Researcher: The target, an exotoxin from Staphylococcus, has the sequence MFGFVSNPSLQVKKVDAKNGFSINELFFIQKEEVSLKELDFKIRKLLIEKYRLYKGTSDKGRIVINMKDEKKHEIDLSEKLSFERMFDVMDSKQIKNIEVNLN

The starting binder, a nanobody numbered sequentially along its chain, is DVQLVESGGGLVQPGGSLRLSCAYSGSGYRVIFLDWYRQAPGKERELVAGINVRLTNYADSTNYADSVKGRFTISRDSAKNTVYLQMNSLKPEDTAVYYCNAFASRGGGYYDYWGQGTQVTVSS

Folding the sequences together gives this model.
Amino acid sequence: MFGFVSNPSLQVKKVDAKNGFSINELFFIQKEEVSLKELDFKIRKLLIEKYRLYKGTSDKGRIVINMKDEKKHEIDLSEKLSFERMFDVMDSKQIKNIEVNLN
Amino acid sequence: DVQLVESGGGLVQPGGSLRLSCAYSGSGYRVIFLDWYRQAPGKERELVAGINVRLTNYADSTNYADSVKGRFTISRDSAKNTVYLQMNSLKPEDTAVYYCNAFASRGGGYYDYWGQGTQVTVSS
Repeated sequence: MFGFVSNPSLQVKKVDAKNGFSINELFFIQKEEVSLKELDFKIRKLLIEKYRLYKGTSDKGRIVINMKDEKKHEIDLSEKLSFERMFDVMDSKQIKNIEVNLN
Repeated sequence: DVQLVESGGGLVQPGGSLRLSCAYSGSGYRVIFLDWYRQAPGKERELVAGINVRLTNYADSTNYADSVKGRFTISRDSAKNTVYLQMNSLKPEDTAVYYCNAFASRGGGYYDYWGQGTQVTVSS
């Protein structure tokens, strides 16, 4: 992944009796200033394409973006990001890690 | 809508081989997964093999049920909009109706599409 500014860890976890998992990977961000809209879109796309989010029964979940200053940005995967939150911006280098909990 | 048509099923002796094909067609969609499922009489439908075709930054990836690993191979020809299941070393336990499934995006939604199935019978 060339040309990235930040590469926080991304943990995708699903608790399930038959098909649970916990997987860690790097999430590459190419901008110093990144909007919550862009993060929501890119993370959700990864979850759909790699982790089969929304296939079959409605699997729901939450994205938690943890900042180095202990602030959190939470996204409910059962809902679209609200219009006023789409323009929230953050310094991508200040992202500590990203956690995704799939139901 | 996506239309899926399976072919290549039939009767085969234990130890034999078959190749299933699934032609998928339609417009206004983006296919994300192409899967083969099977259902034997009195049993639940189960995933046999799948291909993820839309992984960002990754080549296509495949997965298999444990019962078919090393014997079955899933592949696709994107130019022909066709997914294949090569089934080798067939056993009576592989007898089932085999279904092609596509998980696809269309507009803002995500949908599963199913073929009508093709019968595979492994018997002396």

Where do they meet?

Modeller: Around a target helix bearing Lys45, Ile48, Glu49 and Lys50, and the following stretch with Arg52 and Lys55. Every structure and outcome here is computed, with no experimental confirmation. Each round modifies the incumbent, the best design so far, and replacements carry forward only if they beat it.

Researcher: Binder CDR3 residues Phe103 and Tyr110 share target Tyr54 and touch target Lys55 and Ile48 respectively; CDR2's Leu55 grazes target Glu49. What happens with p.Leu55Ile/p.Phe103Leu/p.Tyr110Arg?

Modeller: Predicted binding deteriorates, and no reliable pose emerges. Losing two aromatic rings may strip away too much packing surface.

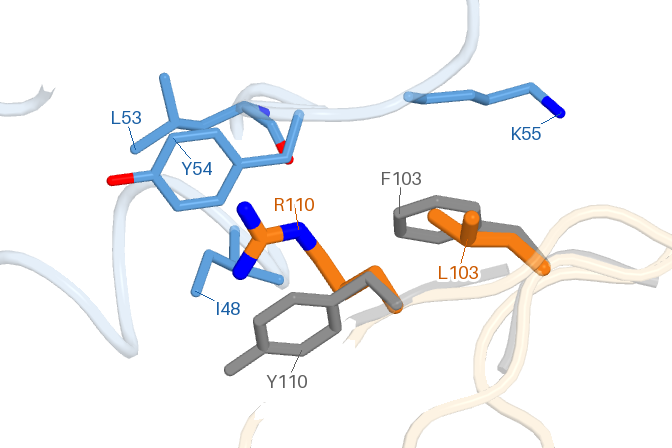
Binder p.Phe103Leu/p.Tyr110Arg overlaid on the earlier pose near target Ile48, Tyr54 and Lys55, with old side chains gray, new ones orange and target residues blue. Each close-up shows one of several predicted models, with close polar atoms joined by dashes; the text goes by what most predictions agree on, which may be fewer bonds.

Researcher: In the binder's CDR2, Arg54 rests against target Glu49, which Leu55 only brushes. Would p.Arg54Phe/p.Leu55Val hold the target more firmly?

Modeller: No, about as firmly, by prediction. Binder Phe54 takes over the packing and Val55 makes no lasting contact. Arginine's charge apparently matters little in this pose.

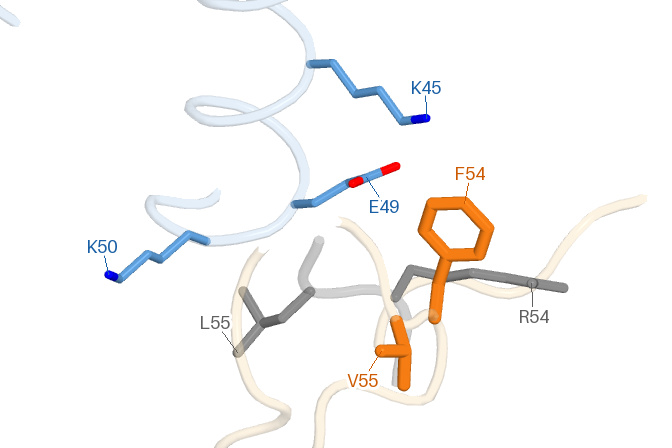
Binder p.Arg54Phe/p.Leu55Val near target Lys45, Glu49 and Lys50.

Researcher: Binder Ile32, in CDR1, touches target Glu49. Binder Phe103 and Asp112 meet target Lys55, the aspartate forming a salt bridge and also hydrogen-bonding to target Gly56's backbone. Gain, loss or no change from p.Ile32Ala/p.Phe103Ile/p.Asp112Asn?

Modeller: A predicted loss, with the placement uncertain. Asparagine cannot form that salt bridge, and both other side chains shrink, so any could contribute.

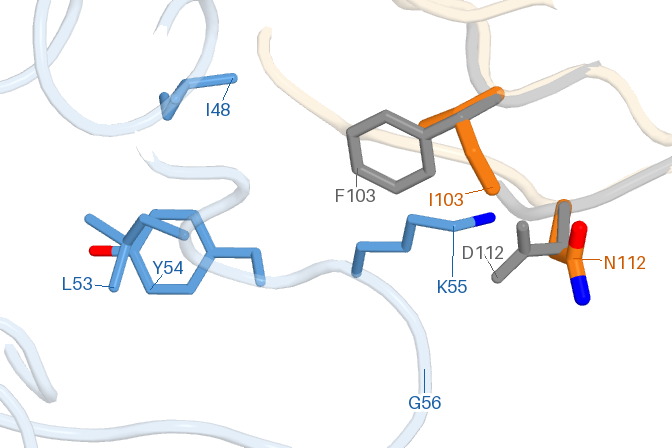
Binder p.Phe103Ile/p.Asp112Asn overlaid on the earlier pose near target Tyr54, Lys55 and Gly56.

Researcher: Binder Asp35, in CDR1, pairs with target Arg52 and Lys55. In CDR2, Thr56 skims target Lys45, while Asn57 and Tyr58 lack steady contacts. Does p.Asp35Ser/p.Thr56Lys/p.Asn57Trp/p.Tyr58Arg improve binding?

Modeller: No, predicted binding is worse, without a dependable pose. Removing an acid and adding two positive charges plausibly clashes with this lysine-rich site.

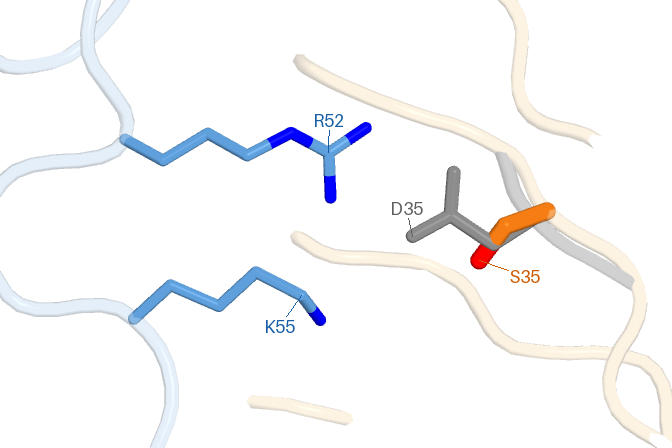
Binder p.Asp35Ser overlaid on the earlier pose near target Arg52 and Lys55.

Researcher: Would p.Ile32Thr/p.Asp35Asn/p.Tyr58Pro disrupt binding? It alters the binder's Ile32 against target Glu49, the doubly bridging Asp35 and the unengaged Tyr58.

Modeller: Yes, disruption is predicted, and the arrangement is unresolved. Asparagine keeps aspartate's shape without its charge, which may matter, though the other replacements cloud that inference.

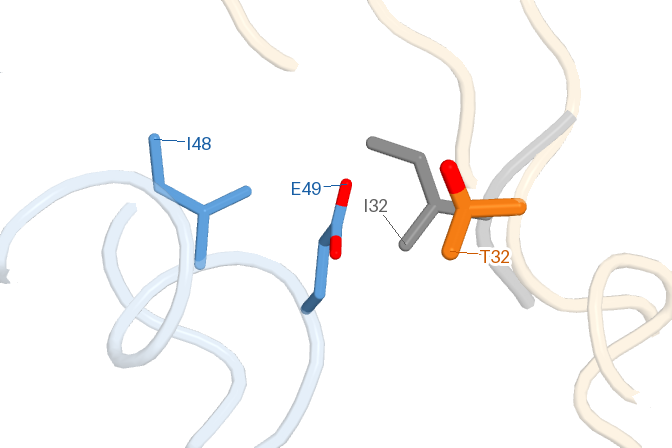
Binder p.Ile32Thr overlaid on the earlier pose near target Ile48 and Glu49.

Researcher: Binder Thr56 hardly reaches target Lys45, and Phe103 lies against target Tyr54 and Lys55. In which direction does p.Thr56Pro/p.Phe103Tyr push binding?

Modeller: Sharply upward in the prediction, making this the incumbent. The pose shifts: binder Tyr103 keeps target Lys55, while binder Tyr110 leaves target Tyr54 and hydrogen-bonds to target Glu49. Binder Arg30 bridges to that glutamate too, though close to positive target Lys45. Pro56 has no steady contact but might stiffen CDR2; neither replacement can take sole credit.

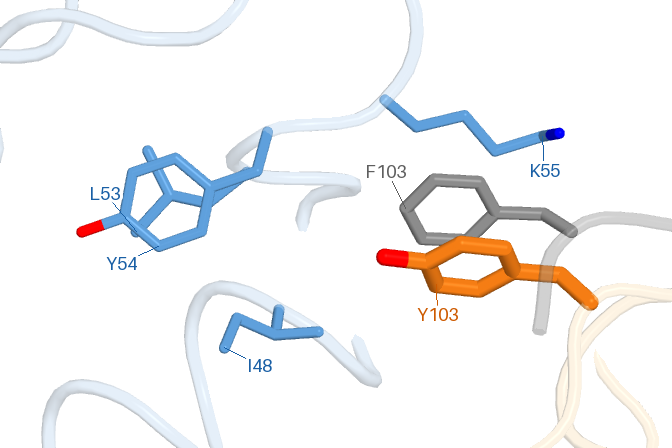
Binder p.Phe103Tyr near target Ile48, Tyr54 and Lys55.

Researcher: Binder Tyr103 now leans on target Lys55, and nearby Ser105 holds nothing steadily. What happens with p.Tyr103Phe/p.Ser105Thr?

Modeller: Predicted binding deteriorates badly, leaving no trustworthy pose. The contacts don't explain so large an effect from a lost hydroxyl and an added methyl.

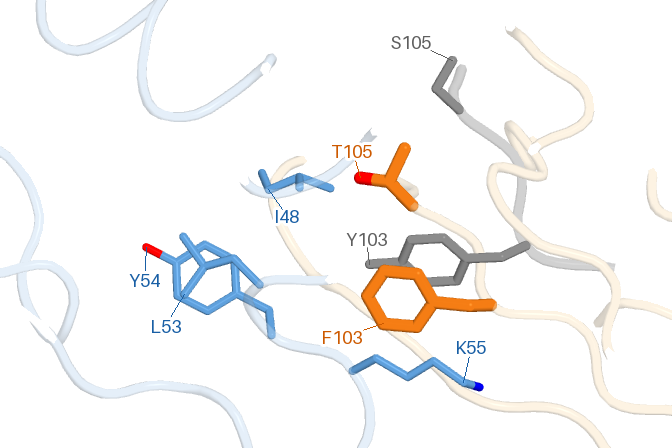
Binder p.Tyr103Phe/p.Ser105Thr near target Ile48, Tyr54 and Lys55.

Researcher: Binder Phe33, in CDR1, covers target Glu49, Arg52 and Lys55, sharing the last with binder Tyr103. Would p.Phe33Tyr/p.Tyr103Phe grip more firmly?

Modeller: No, the predicted grip is similar. Binder Tyr33 hydrogen-bonds to the backbone of target Ile48, Glu49 and Arg52, and binder Phe103 touches target Ile48 and Lys55. Binder Leu55 loses a contact with target Lys50. Gains and losses may cancel, but phenylalanine at 103 looks tolerable in this company.

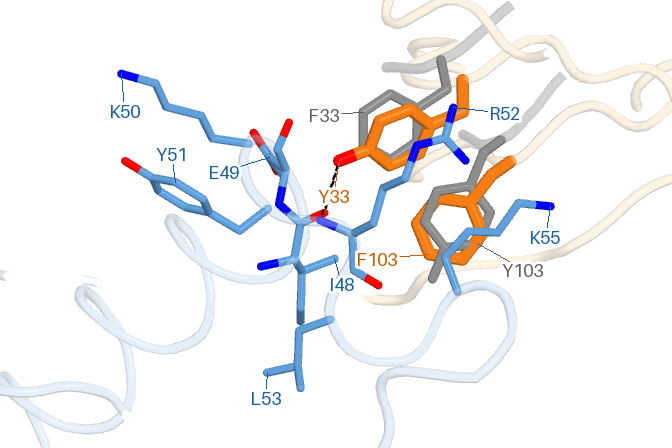
Binder p.Phe33Tyr/p.Tyr103Phe near target Ile48, Glu49, Arg52 and Lys55.

Researcher: Binder Arg30 and Phe33 contact target Glu49, CDR2's Asn52 hydrogen-bonds to its backbone, and Leu55 touches target Lys50. Gain, loss or no change from p.Arg30Lys/p.Phe33Tyr/p.Asn52Val/p.Leu55Glu?

Modeller: A large predicted loss, with no settled pose. Binder Tyr33 was just tolerated, so suspicion falls elsewhere: valine's side chain cannot hydrogen-bond, and the new glutamate might repel target Glu49.

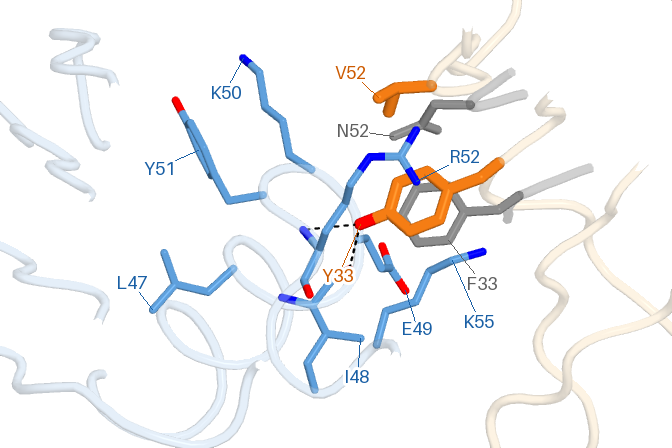
Binder p.Phe33Tyr/p.Asn52Val near target Glu49, Lys50 and Arg52.

Researcher: Binder Leu55 meets target Lys50, CDR3's Asn101 hydrogen-bonds to target Lys55, and Tyr110 engages target Ile48 and Glu49. Does p.Leu55Ala/p.Asn101Arg/p.Tyr110Ser improve binding?

Modeller: No, it is predicted to be much worse, and the docking is unclear. Arginine would face a like charge, while alanine and serine probably leave gaps.

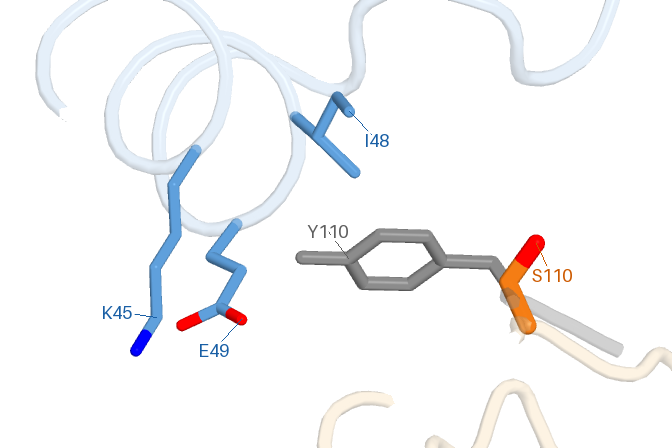
Binder p.Tyr110Ser overlaid on the earlier pose near target Lys45, Ile48 and Glu49.

Researcher: Would p.Phe33Glu/p.Asn52Tyr disrupt binding? Binder Phe33 spans target Glu49, Arg52 and Lys55, and binder Asn52 holds that glutamate's backbone.

Modeller: Yes, severely, according to the model, which cannot place the binder reliably. An acid may substitute poorly for a ring beside target Glu49, and tyrosine may be too bulky for asparagine's spot.

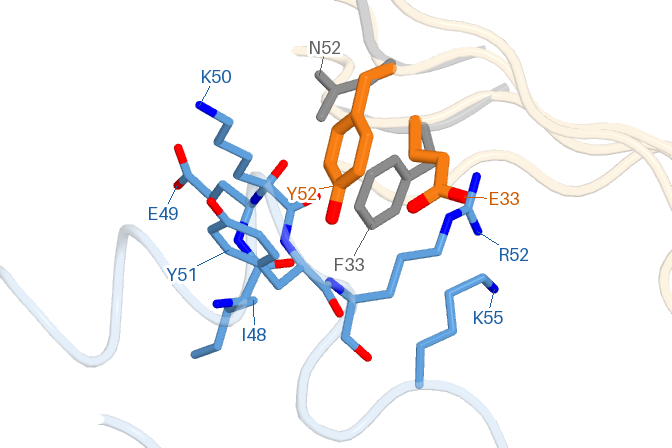
Binder p.Phe33Glu/p.Asn52Tyr overlaid on the earlier pose near target Glu49, Arg52 and Lys55.

Researcher: Binder Asp35 bridges target Arg52 and Lys55, while binder Leu55, Tyr103 and Tyr110 lie against target Lys50, Lys55 and Ile48 respectively. Which way does p.Asp35Asn/p.Leu55Pro/p.Tyr103Lys/p.Tyr110Gly push binding?

Modeller: Steeply downward in the prediction, with no credible pose. Two rings go, and target Lys55 would trade an acidic neighbour for a positive one, all plausibly costly.

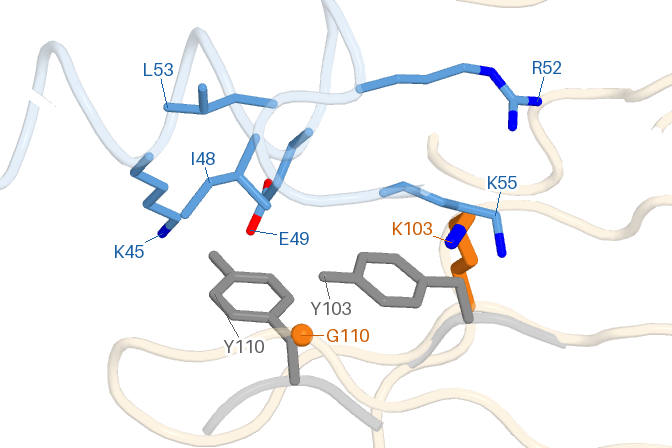
Binder p.Tyr103Lys/p.Tyr110Gly overlaid on the earlier pose near target Ile48, Glu49 and Lys55.

Researcher: Binder Arg30 pairs with target Glu49 beside target Lys45, Phe33 retains its three contacts, and binder Arg54 now has no steady partner. What happens with p.Arg30Asn/p.Phe33Tyr/p.Arg54Tyr?

Modeller: Predicted binding improves, giving a new incumbent. Binder Tyr33 hydrogen-bonds to the backbone of target Ile48, Glu49, Lys50 and Arg52. Binder Tyr54 settles against target Glu49, and binder Tyr58 reaches target Lys50. Asn30 disengages, perhaps relieving repulsion. Together these apparently outweigh the lost salt bridges from position 30 and between binder Asp35 and target Lys55.

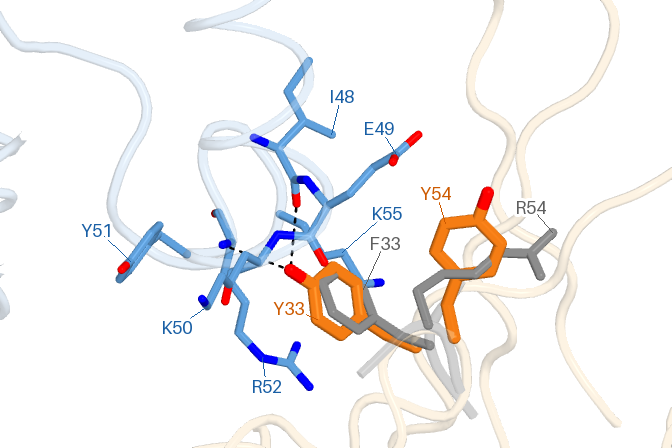
Binder p.Phe33Tyr/p.Arg54Tyr near target Ile48, Glu49, Lys50 and Arg52.

Researcher: Binder Tyr33 has those backbone bonds, while CDR2's Ile51 just grazes target Arg52. Would p.Tyr33Phe/p.Ile51Tyr hold more firmly?

Modeller: No, far less firmly, by prediction. Binder Phe33 keeps the packing but loses the hydrogen bonds, and binder Tyr51 still only grazes. The missing hydroxyl may matter in this setting, and binder Asp35 regaining target Lys55 doesn't compensate.

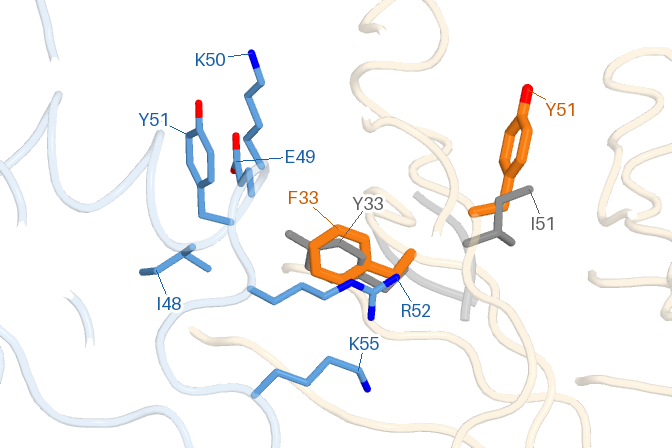
Binder p.Tyr33Phe/p.Ile51Tyr near target Glu49, Lys50 and Arg52.

Researcher: Binder Ile32, Asp35 and Tyr58 contact target Glu49, Arg52 and Lys50 respectively. Gain, loss or no change from p.Ile32Met/p.Asp35Arg/p.Tyr58Leu?

Modeller: A heavy predicted loss, with the pose in doubt. Turning a salt bridge into two facing arginines is the likeliest cause, though it isn't isolated.

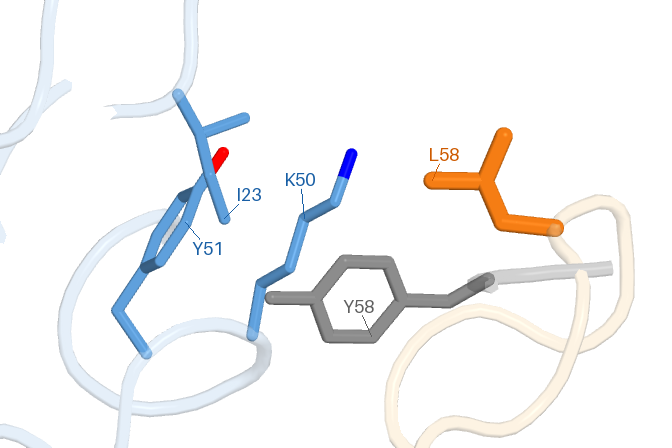
Binder p.Tyr58Leu overlaid on the earlier pose near target Ile23, Lys50 and Tyr51.

Researcher: Binder Tyr33 bonds to the target backbone, Ile51 brushes target Arg52, and binder Tyr54 and Leu55 touch target Glu49 and Lys50 respectively. Does p.Tyr33Phe/p.Ile51Tyr/p.Tyr54Arg/p.Leu55Tyr improve binding?

Modeller: Yes, in the prediction, and it becomes the incumbent. Binder Phe33 again lacks the backbone bonds and binder Tyr51 remains peripheral. But binder Arg54 now salt-bridges target Glu49, Tyr55 spreads across target Leu46, Glu49 and Lys50, and Tyr58 reaches target Ile23. The first two replacements fared badly by themselves, so the pair at 54 and 55 makes the difference, probably by combining charge pairing with broad packing.

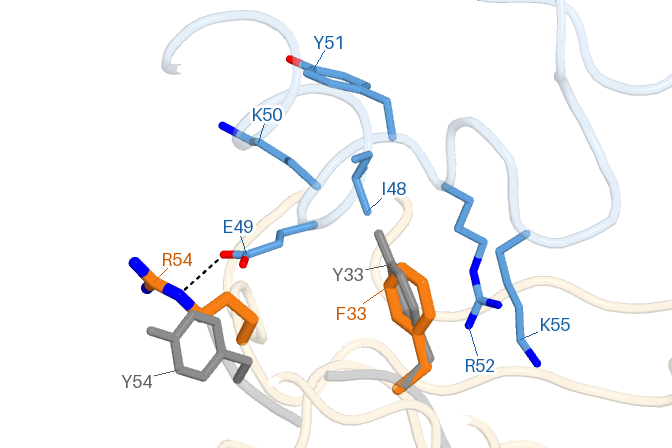
Binder p.Tyr33Phe/p.Tyr54Arg near target Glu49, Lys50 and Arg52.

Researcher: With binder Arg54 bridging target Glu49 and Tyr55 lying across the helix, would p.Arg54Asn/p.Tyr55Val disrupt binding?

Modeller: Yes, modelled binding weakens. Binder Asn54 scarcely reaches the glutamate and Val55 loses steady contact, although Asp35 recovers target Lys55. This supports the pair's value without separating its members.

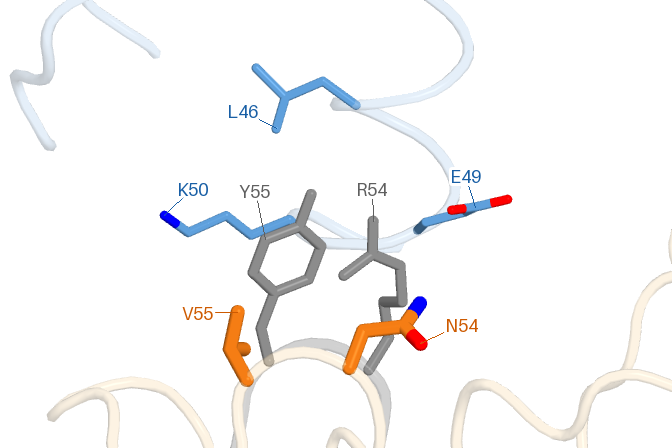
Binder p.Arg54Asn/p.Tyr55Val near target Leu46, Glu49 and Lys50.

Researcher: Binder Ile32 and Phe33 press on target Glu49, while binder Gly50 and Tyr51 skim target Arg52. In which direction does p.Ile32Arg/p.Phe33Leu/p.Gly50Met/p.Tyr51Trp push binding?

Modeller: Far downward, computationally, and no pose is convincing. Losing the ring at 33 may loosen packing, while extra bulk at 50 and 51 could crowd the interface or the nanobody itself.

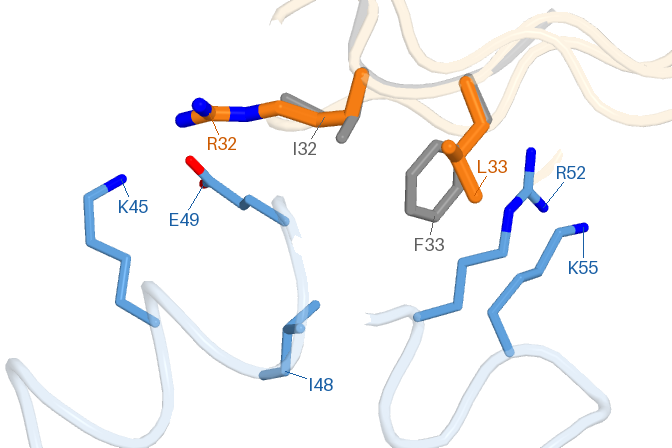
Binder p.Ile32Arg/p.Phe33Leu overlaid on the earlier pose near target Glu49, Arg52 and Lys55.

Researcher: Binder Asn52 hydrogen-bonds to the backbone of target Glu49 and Lys50, Tyr55 covers the helix, and Tyr58 touches target Ile23, Lys50 and Tyr51. What happens with p.Asn52Asp/p.Tyr55Phe/p.Tyr58Asp?

Modeller: Predicted binding falls sharply, without a reliable placement. Aspartate normally cannot donate hydrogen bonds to backbone carbonyls or match a ring's packing, so both new acids are suspects.

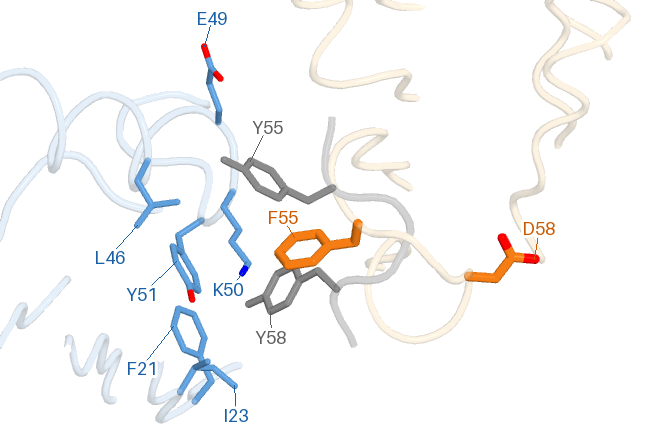
Binder p.Tyr55Phe/p.Tyr58Asp overlaid on the earlier pose near target Ile23, Leu46, Lys50 and Tyr51.

Researcher: Which design is best overall?

Modeller: The incumbent, which differs from the start by p.Arg30Asn/p.Ile51Tyr/p.Leu55Tyr/p.Thr56Pro/p.Phe103Tyr. Its predicted binding is far better, with a moderately confident interface. Its sequence is DVQLVESGGGLVQPGGSLRLSCAYSGSGYNVIFLDWYRQAPGKERELVAGYNVRYPNYADSTNYADSVKGRFTISRDSAKNTVYLQMNSLKPEDTAVYYCNAYASRGGGYYDYWGQGTQVTVSS

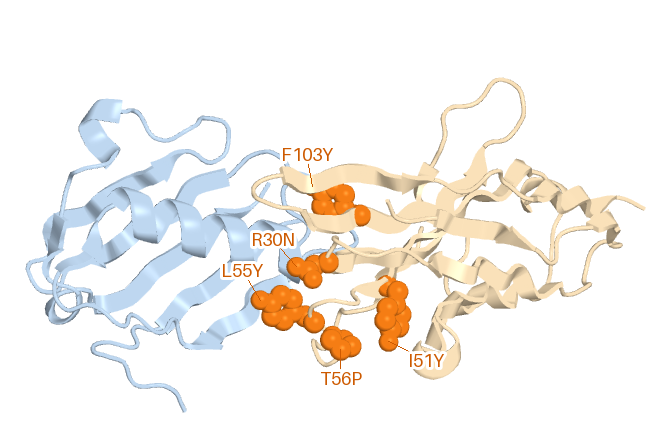
The final complex, with the target pale blue, the binder pale orange and side chains differing from the start as orange spheres.

Researcher: What does this target want from a binder?

Modeller: The predictions favor surrounding target Glu49 and Lys55 with rings and polar partners. At Glu49, the binder supplies Ile32 and an aromatic at 33 for packing, Asn52 for backbone bonds, Tyr110 for a hydrogen bond and Arg54 for a salt bridge. That arginine is best supported together with binder Tyr55, which, with Tyr58, covers the patch around target Leu46, Lys50 and Ile23.

Target Arg52 and Lys55 suit acids at binder 35 and 112 respectively. The lysine also takes hydrogen bonds from binder Asn101 and framework Tyr37, and packing from a ring at 103, with tyrosine the safer choice.

The predictions disfavor neutralizing those acids, placing positive charges opposite target Arg52 or Lys55, replacing binder Asn52, and giving up the rings at binder 33, 103 and 110. Since replacements always came in groups, these preferences are inferences, and a combination that loses in one setting can belong to a gain in another.